The nanobody in this exercise covers a mostly helical surface on a bacterial nucleotidyltransferase domain-containing protein, spanning two helical segments and the loop after each. All structures and binding effects described here are computed predictions, not measurements.

Target sequence: MIDLDEKHFEQIRSILEAIVPGARVLAFGSRVSGKAGKYSDLDLAVDAGRKLSLSELGRLKEAFSESDLPFLVDVIDWNDTEDYFRRIIAAKAVEIRSPTGLKHVSSSG

Starting nanobody: QVQLQESGGGLVQAGGSLRLSCAASGTLEFVLFMGWYRQAPGKEREFVAAIFFDGGTNYADSVKGRFTISRDNAKNTVYLQMNSLKPEDTAVYYCAVLLVDEDTGRLVMYWGQGTQVTVSS

A model of the two together, with the target as the first chain:
């Protein structure tokens, strides 16, 4: 479960769907570990099954860095991330969007 | 201060076509994208299509090849041409825009009230 206001979650999800439709999105960091403060960043890994284009990444960064959200949304490209870091993320990440349906991320997978 | 009004919904037989329009009133400056989302009864709102300020477009897989989003900048209007409609396309269709709020300088997402599309078999 993500420590995140539903209104903010809906805005984030709507933006992600417009910019990277069909991508799997994983939340990680303090907001899924139970250590979030009021202004804690939201860390997202976007998995489109390929590296994101410069245009896609630029749209994501602009949409979130200038947003009216009361916290920063940091986005990384899952498919342009080192293997060791992907394993760290996957160990505790929560899937917030799935290509085939919404499910929590499974570590046994 | 942006208000969005959808129009063009209605009842259509499967295989038919409809064109939705979304007219924006108020100040439309520094728009990142305009788009369409839909919500069927008992389901979450889902993405349909978006058009970005540079003219680029994205579509949900379920509508790709059948729906086309376009924009008329002179009229501050975005369109969704829906061809080869299926009963699964039945939903309330919402227009949305992500743009800079002049007062705060921040990006804000605005939504229309929705227009019903019903596709009968």
């Amino acid at each position: 479960m993500i420590d995140l206001d539903e209104k903010h979650f809906e805005q984030i999800r709507s933006i992600l769907e417009a910019i990277v439709p069909g991508a799997r999105v994983l939340a990680f960091g303090s907001r899924v570990s139970g250590k979030a403060g009021k202004y804690s960043d939201l860390d997202l890994a976007v998995d489109a099954g390929r590296k994101l284009s410069l245009s896609e990444l630029g749209r994501l960064k602009e949409a979130f860095s200038e947003s009216d959200l009361p916290f920063l949304v940091d986005v990384i490209d899952w498919n342009d991330t080192e293997d060791y870091f992907r394993r760290i993320i996957a160990a505790k990440a929560v899937e917030i969007r799935s290509p085939t349906g919404l499910k929590h991320v499974s570590s046994s997978g | 201060q942006v208000q969005l009004q959808e129009s063009g919904g209605g009842l259509v037989q499967a295989g038919g076509s409809l064109r939705l329009s979304c007219a924006a009133s108020g100040t439309l400056e520094f728009v990142l994208f305009m788009g369409w989302y839909r919500q069927a009864p008992g389901k979450e709102r889902e993405f349909v299509a978006a058009i970005f300020f540079d003219g680029g477009t994205n579509y949900a897989d379920s509508v790709k090849g059948r729906f086309t989003i376009s924009r008329d900048n002179a009229k501050n209007t975005v369109y969704l041409q829906m061809n080869s409609l299926k009963p699964e396309d039945t939903a309330v269709y919402y227009c949305a825009v992500l743009l800079v709020d002049e007062d705060t300088g921040r990006l804000v997402m605005y939504w229309g009230q929705g227009t019903q599309v019903t596709v009968s078999s």

Residues are numbered sequentially along each chain, without an antibody numbering scheme. The target's first helical segment presents Ser14, Ile15, Ala18 and Ile19, followed by a loop containing Pro21. The second presents Arg59, Glu62, Ala63 and Glu66, leading into Ser67 and Asp68. The nanobody engages this surface with all three CDRs and part of its framework. Each design is compared with its parent, the best sequence up to that point.

The first design, F52W, is predicted to be severely damaging. The parent's Phe52, in CDR2, rests against target Ile19 and Arg59, whereas the tryptophan variant has no reliable binding mode. The larger double ring may not fit between the helices.

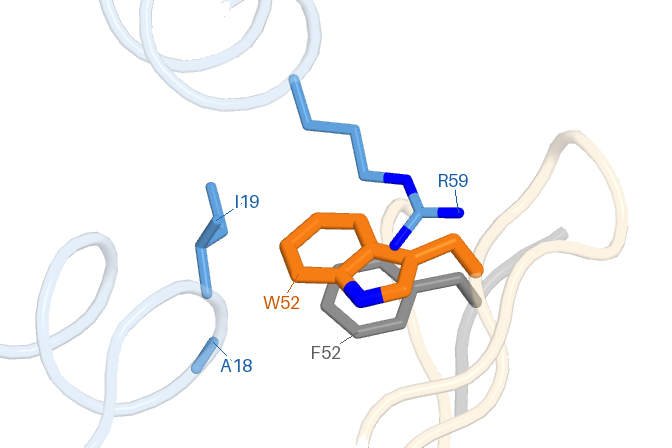
F52W near target Ala18, Ile19 and Arg59, with the old side chain gray, the new one orange and target residues blue. Each close-up shows one of several predicted models, with close polar atoms joined by dashes; some don't hold up in repeat predictions, and the text doesn't count them.

D54F+N58E+Y59W+G105L scores far below the parent and cannot be placed with confidence. It replaces binder Asp54, which forms a salt bridge with target Arg59, and Asn58, which hydrogen-bonds to the target backbone at Ala18 and Ile19. Binder Tyr59 and Gly105 only graze the target. The polar losses are plausible causes, but the changes cannot be separated.

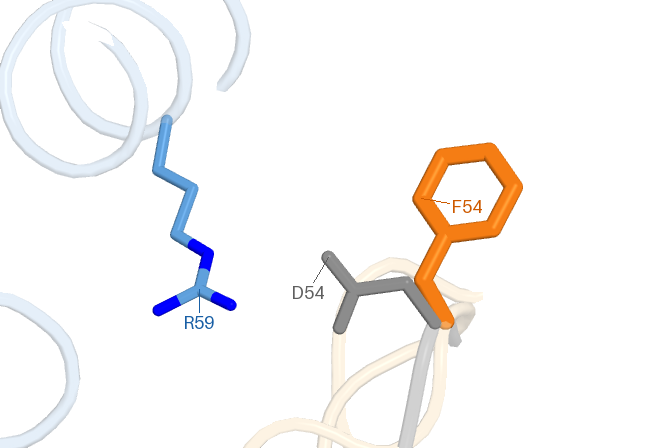
D54F and target Arg59, with the variant overlaid on the parent's pose.

L32F+D54N+L98V+L107Y is predicted to diminish binding sharply, again leaving the complex uncertain. In the parent, all three leucines touch target Ala63, so this design reshapes that patch from several sides while removing the charge that pairs with target Arg59. No single change can be blamed.

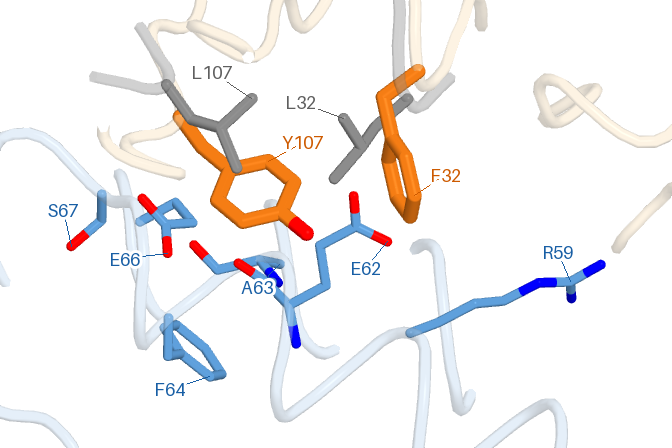
L107Y and L32F overlaid on the parent's pose, near target Arg59, Glu62, Ala63 and Glu66.

With F33Y, the design falls far below the parent. Phe33, in CDR1, contacts target Ala18, and adding just a hydroxyl leaves no dependable model of the complex. A polar group may be costly to bury against this nonpolar spot.

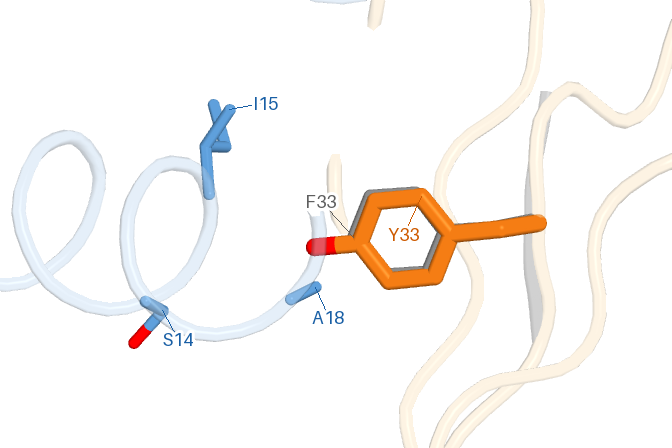
F33Y beside target Ser14, Ile15 and Ala18.

L32F alone is predicted to boost binding. Leu32, in CDR1, touches target Glu62 and Ala63; phenylalanine keeps both and reaches Arg59, probably covering more of the helix with its broad ring. Binder Phe52 also gains contact with target Ala18, and binder Arg106 with Ser65 and Glu66. L32F is carried forward, showing that a useful change can hide in an unfavorable combination.

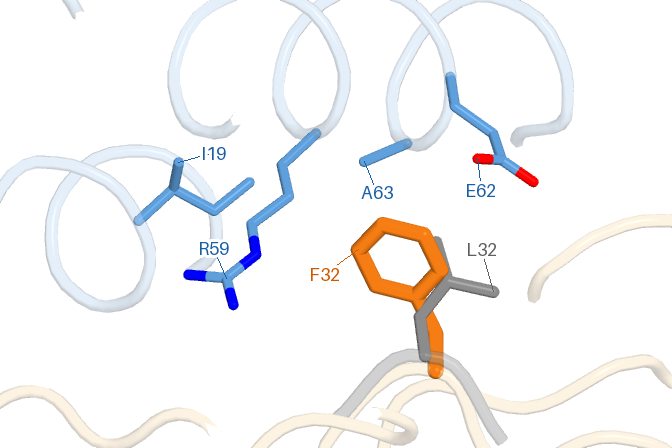
L32F among target Ile19, Arg59, Glu62 and Ala63.

L107R is predicted to be tolerated, scoring about level with the parent. Leu107, in CDR3, lies against target Ala63 and Glu66 and makes backbone-to-backbone hydrogen bonds with Glu66 and Asp68. Arginine preserves those bonds and the Ala63 contact, adding a salt bridge to Glu62 and hydrogen bonds to Glu62 and Ser65. The cost of stripping water from these groups may cancel the gain, and leucine stays.

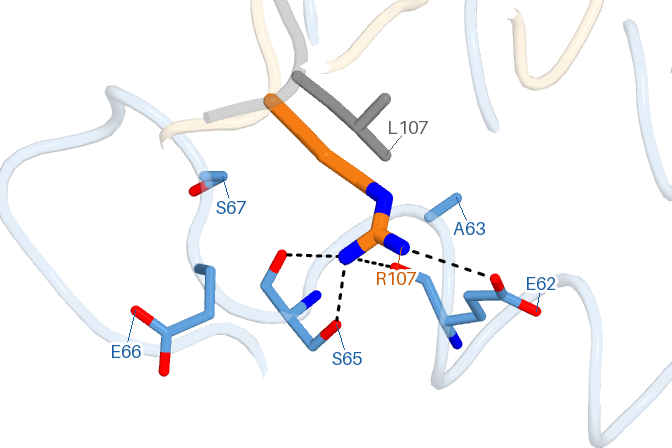
L107R with target Glu62, Ala63, Ser65 and Glu66.

F33R+A50L+F52E+N58L is predicted to be highly damaging and yields no credible complex. All four parent residues contact target Ala18. Placing charges on this nonpolar patch, enlarging binder Ala50 and removing the hydrogen-bonding amide of Asn58 could each contribute.

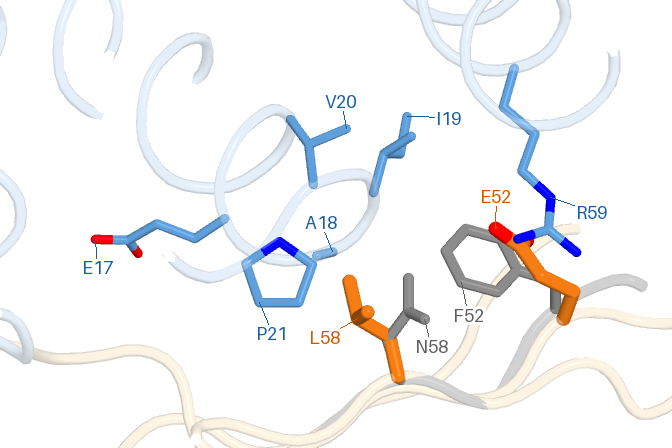
N58L and F52E overlaid on the parent's pose, near target Ala18, Ile19, Pro21 and Arg59.

L98Y scores above the parent. Leu98, in CDR3, contacts target Ile15. Tyrosine retains that contact, extends to Ala63 and hydrogen-bonds to its backbone, although binder Met109 loses its contact with target Ser14. The likely benefit is a side chain that spans both helices and finds a partner for its hydroxyl. L98Y joins L32F in the parent.

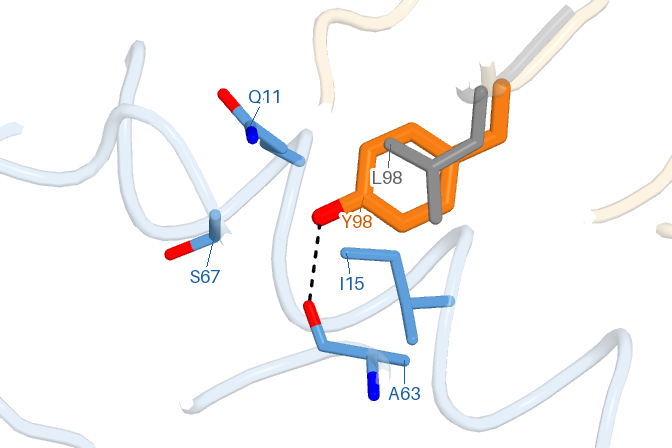
L98Y among target Gln11, Ile15, Ala63 and Ser67.

A50W is predicted to weaken binding greatly. Like the alanine it replaces in CDR2, tryptophan touches target Ala18, and binder Met109 even regains target Ser14. The contacts do not explain the drop, though crowding by the large ring is possible.

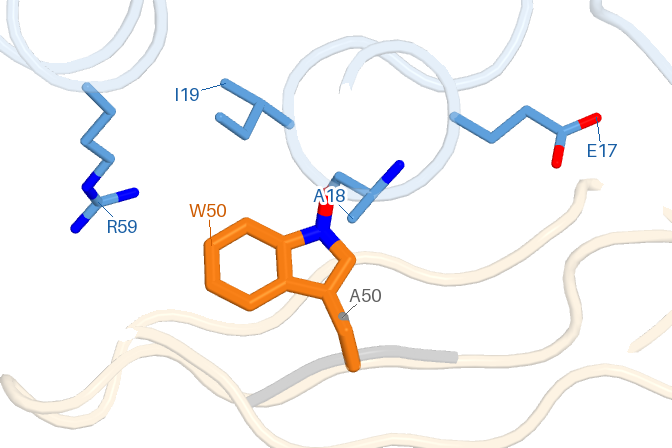
A50W near target Glu17, Ala18, Ile19 and Arg59.

N58E on its own scores far below the parent, with no trustworthy placement. Binder Asn58 sits against target Pro21 and hydrogen-bonds to the backbone of Ala18 and Ile19. Carbonyls at the end of a helix need a hydrogen-bond donor, which asparagine supplies and charged glutamate does not, a likely reason for the loss.

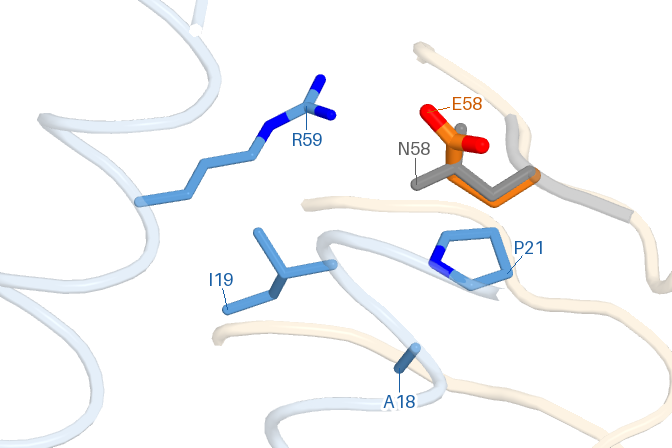
N58E overlaid on the parent's pose, beside target Ala18, Ile19 and Pro21.

F33H+Y59E+Y98I+R106N is predicted to be strongly damaging, and its binding mode is unresolved. It alters binder Phe33 at target Ala18, Tyr98 at Ile15 and Ala63, and Arg106 along Ser65, Ser67 and Asp68, as well as the peripheral Tyr59. Any of these could be responsible.

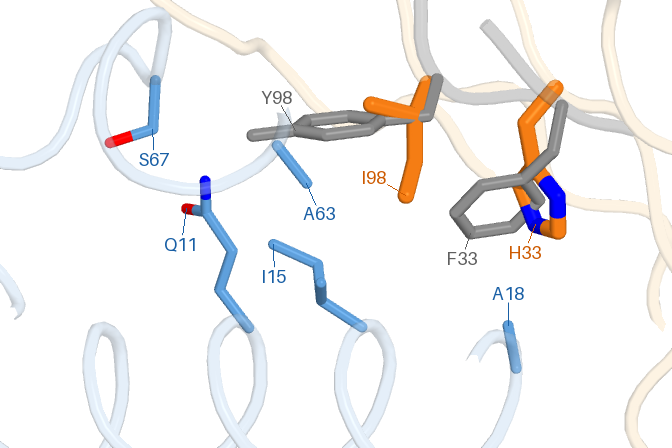
Y98I and F33H overlaid on the parent's pose, near target Ile15, Ala18 and Ala63.

F30N+F32I+Y98L+D103E also scores well below the parent. Binder positions 30 and 103 make no lasting target contact before or after. Ile32 no longer reaches target Arg59, and Leu98 keeps Ile15 but gives up Ala63 and the hydrogen bond. Binder Ala50, Phe52 and Val108 lose contacts too. The result is consistent with both aromatic rings mattering, without isolating either.

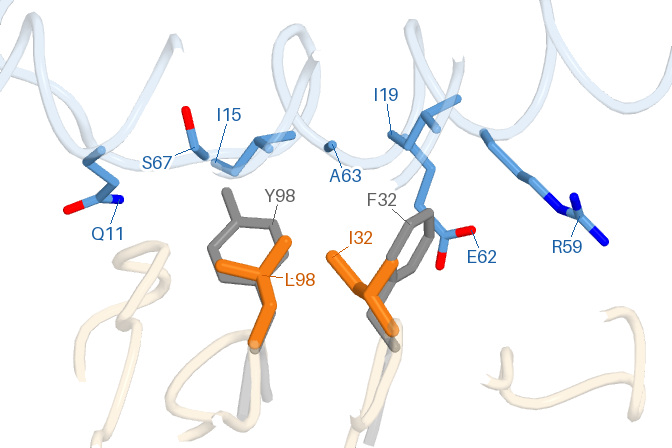
F32I and Y98L near target Ile15, Arg59, Glu62 and Ala63.

F30N+G56D+L99M+M109F is predicted to be advantageous. In CDR2, Gly56 only brushes target Arg59, whereas aspartate forms a salt bridge with it. In CDR3, Met109 skims target Ser14 and Ile15, whereas phenylalanine settles against both and Gln11. Binder positions 30 and 99 make no sustained target contact. There are apparent costs: binder Phe52 and Trp111 each give up a contact, and framework Glu44 and Arg45 approach the like charges of target Glu10 and Arg13. The new salt bridge and ring plausibly outweigh these, but neither is tested alone. All four changes enter the parent.

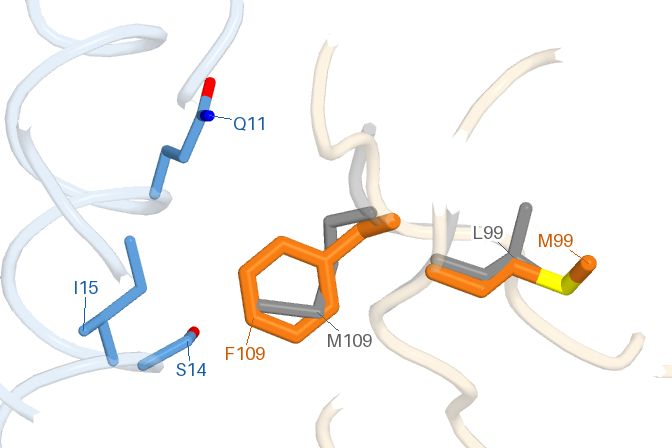
M109F and L99M, with target Gln11, Ser14 and Ile15.

D56E leaves predicted binding essentially unchanged. Glutamate keeps both the side-chain contact and the salt bridge with target Arg59, suggesting that either acid can reach this flexible partner. The parent retains Asp56.

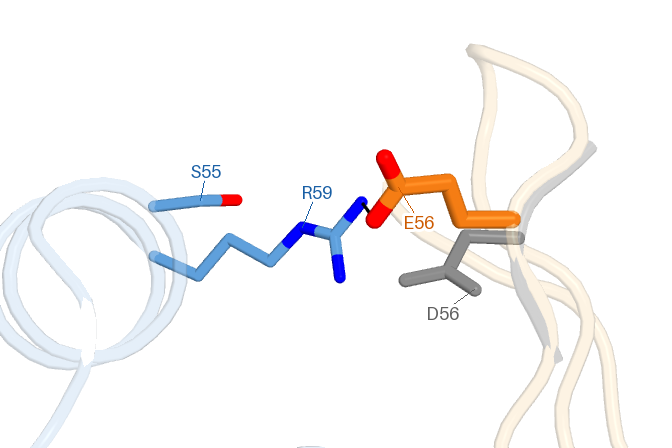
D56E beside target Ser55 and Arg59.

D54E is likewise predicted to be tolerated. The longer acid still pairs with target Arg59, and binder Glu44 is no longer close to target Glu10, but there is no clear net benefit. Asp54 stays.

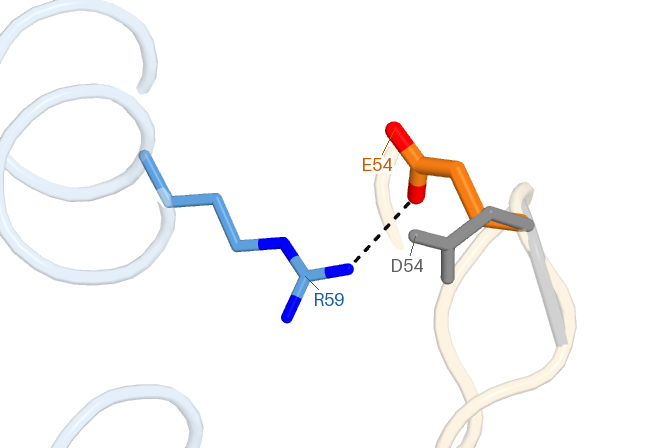
D54E and target Arg59.

F33T is predicted to diminish binding drastically. Where Phe33 contacts target Ala18, threonine instead meets Ile88, because the nanobody adopts a different pose. Together with F33Y, this suggests that the original arrangement needs a large, wholly nonpolar side chain here.

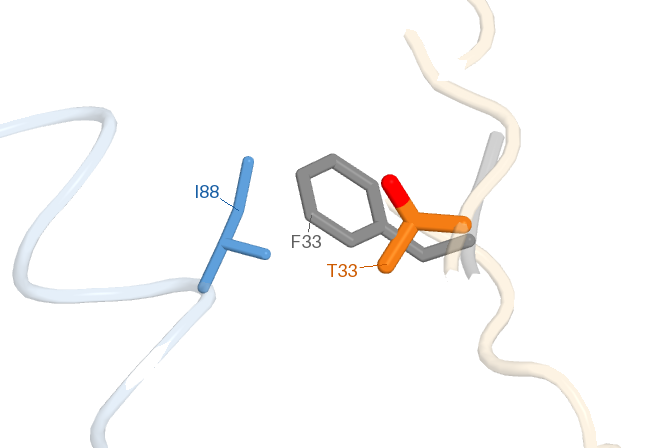
F33T and target Ile88, with the parent overlaid on the new pose.

F32Y+D56T+Y98V+F109Y scores far below the parent and gives no convincing complex. It adds hydroxyls to the rings facing the two target helices, removes a salt-bridge partner of target Arg59, and shortens the side chain linking target Ile15 and Ala63. Their separate effects are unknown.

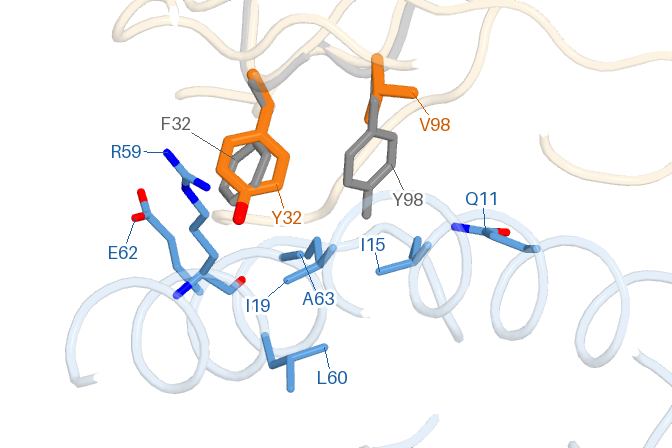
F32Y and Y98V overlaid on the parent's pose, near target Ile15, Arg59, Glu62 and Ala63.

F32G+D54Y+D56E+R106H is predicted to be very damaging. Binder Gly32 and Tyr54 make no stable target contact, forfeiting the ring against the helix and a salt bridge to target Arg59. His106 stays against target Ser67 and Asp68, with a backbone hydrogen bond to Ser67 replacing that to Ser65. Glu56 keeps its salt bridge and is tolerated alone, so suspicion falls on the other changes.

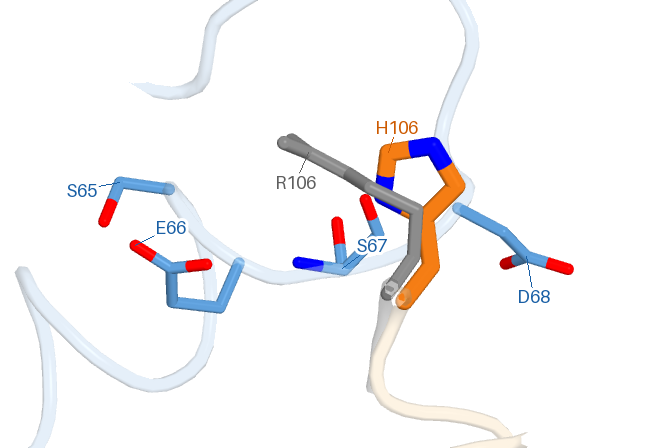
R106H along target Ser65, Glu66, Ser67 and Asp68.

L107S scores much lower than the parent. Serine preserves the backbone hydrogen bonds to target Glu66 and Asp68 and still touches Glu66, but loses Ala63. Since leucine and arginine both reach Ala63 and score alike, this position seems to need a side chain long enough to cover it.

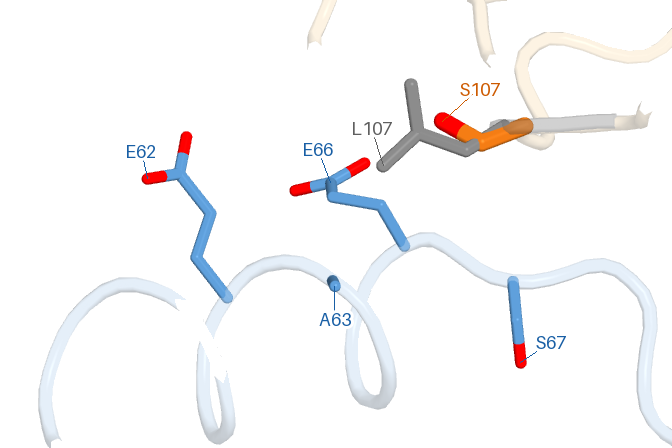
L107S near target Glu62, Ala63, Glu66 and Ser67.

The best design overall carries F30N+L32F+G56D+L98Y+L99M+M109F. It scores far above the starting nanobody, and its interface is predicted with confidence.

Final nanobody: QVQLQESGGGLVQAGGSLRLSCAASGTLENVFFMGWYRQAPGKEREFVAAIFFDGDTNYADSVKGRFTISRDNAKNTVYLQMNSLKPEDTAVYYCAVYMVDEDTGRLVFYWGQGTQVTVSS

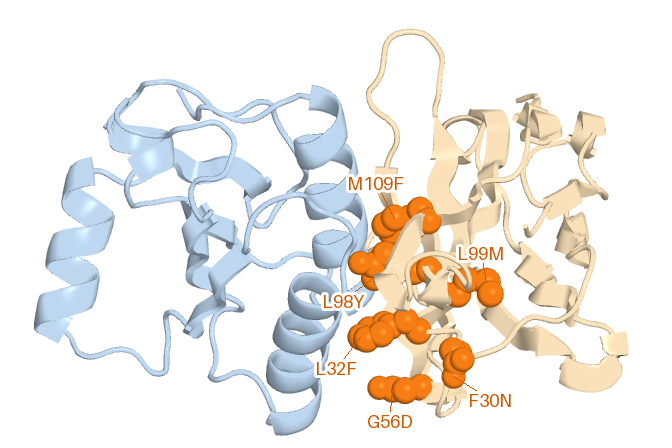
The final complex, with the target pale blue, the binder pale orange and side chains that differ from the start as orange spheres.

The predictions favor a binder that covers the nonpolar surface of both helices with well-fitted rings: Phe32 against target Arg59, Glu62 and Ala63, and Tyr98 between Ile15 and Ala63, where it also finds a backbone hydrogen bond. Phe109 against target Gln11, Ser14 and Ile15 fits this pattern, though its support comes only from a combination. Around target Ala18 and Ile19, they favor keeping the binder's Phe33, Phe52, small Ala50 and hydrogen-bond donor Asn58. Framework Tyr37, Arg45 and Phe47 also hold this helix but are never varied.

Target Arg59 pairs with acids at binder positions 54 and 56, and either can be aspartate or glutamate. Position 107 appears to need both its backbone bonds to target Glu66 and Asp68 and a side chain that reaches Ala63. The predictions argue against tryptophan at 50 or 52, a hydroxyl-bearing side chain at 33, glutamate at 58 and a short side chain such as serine at 107.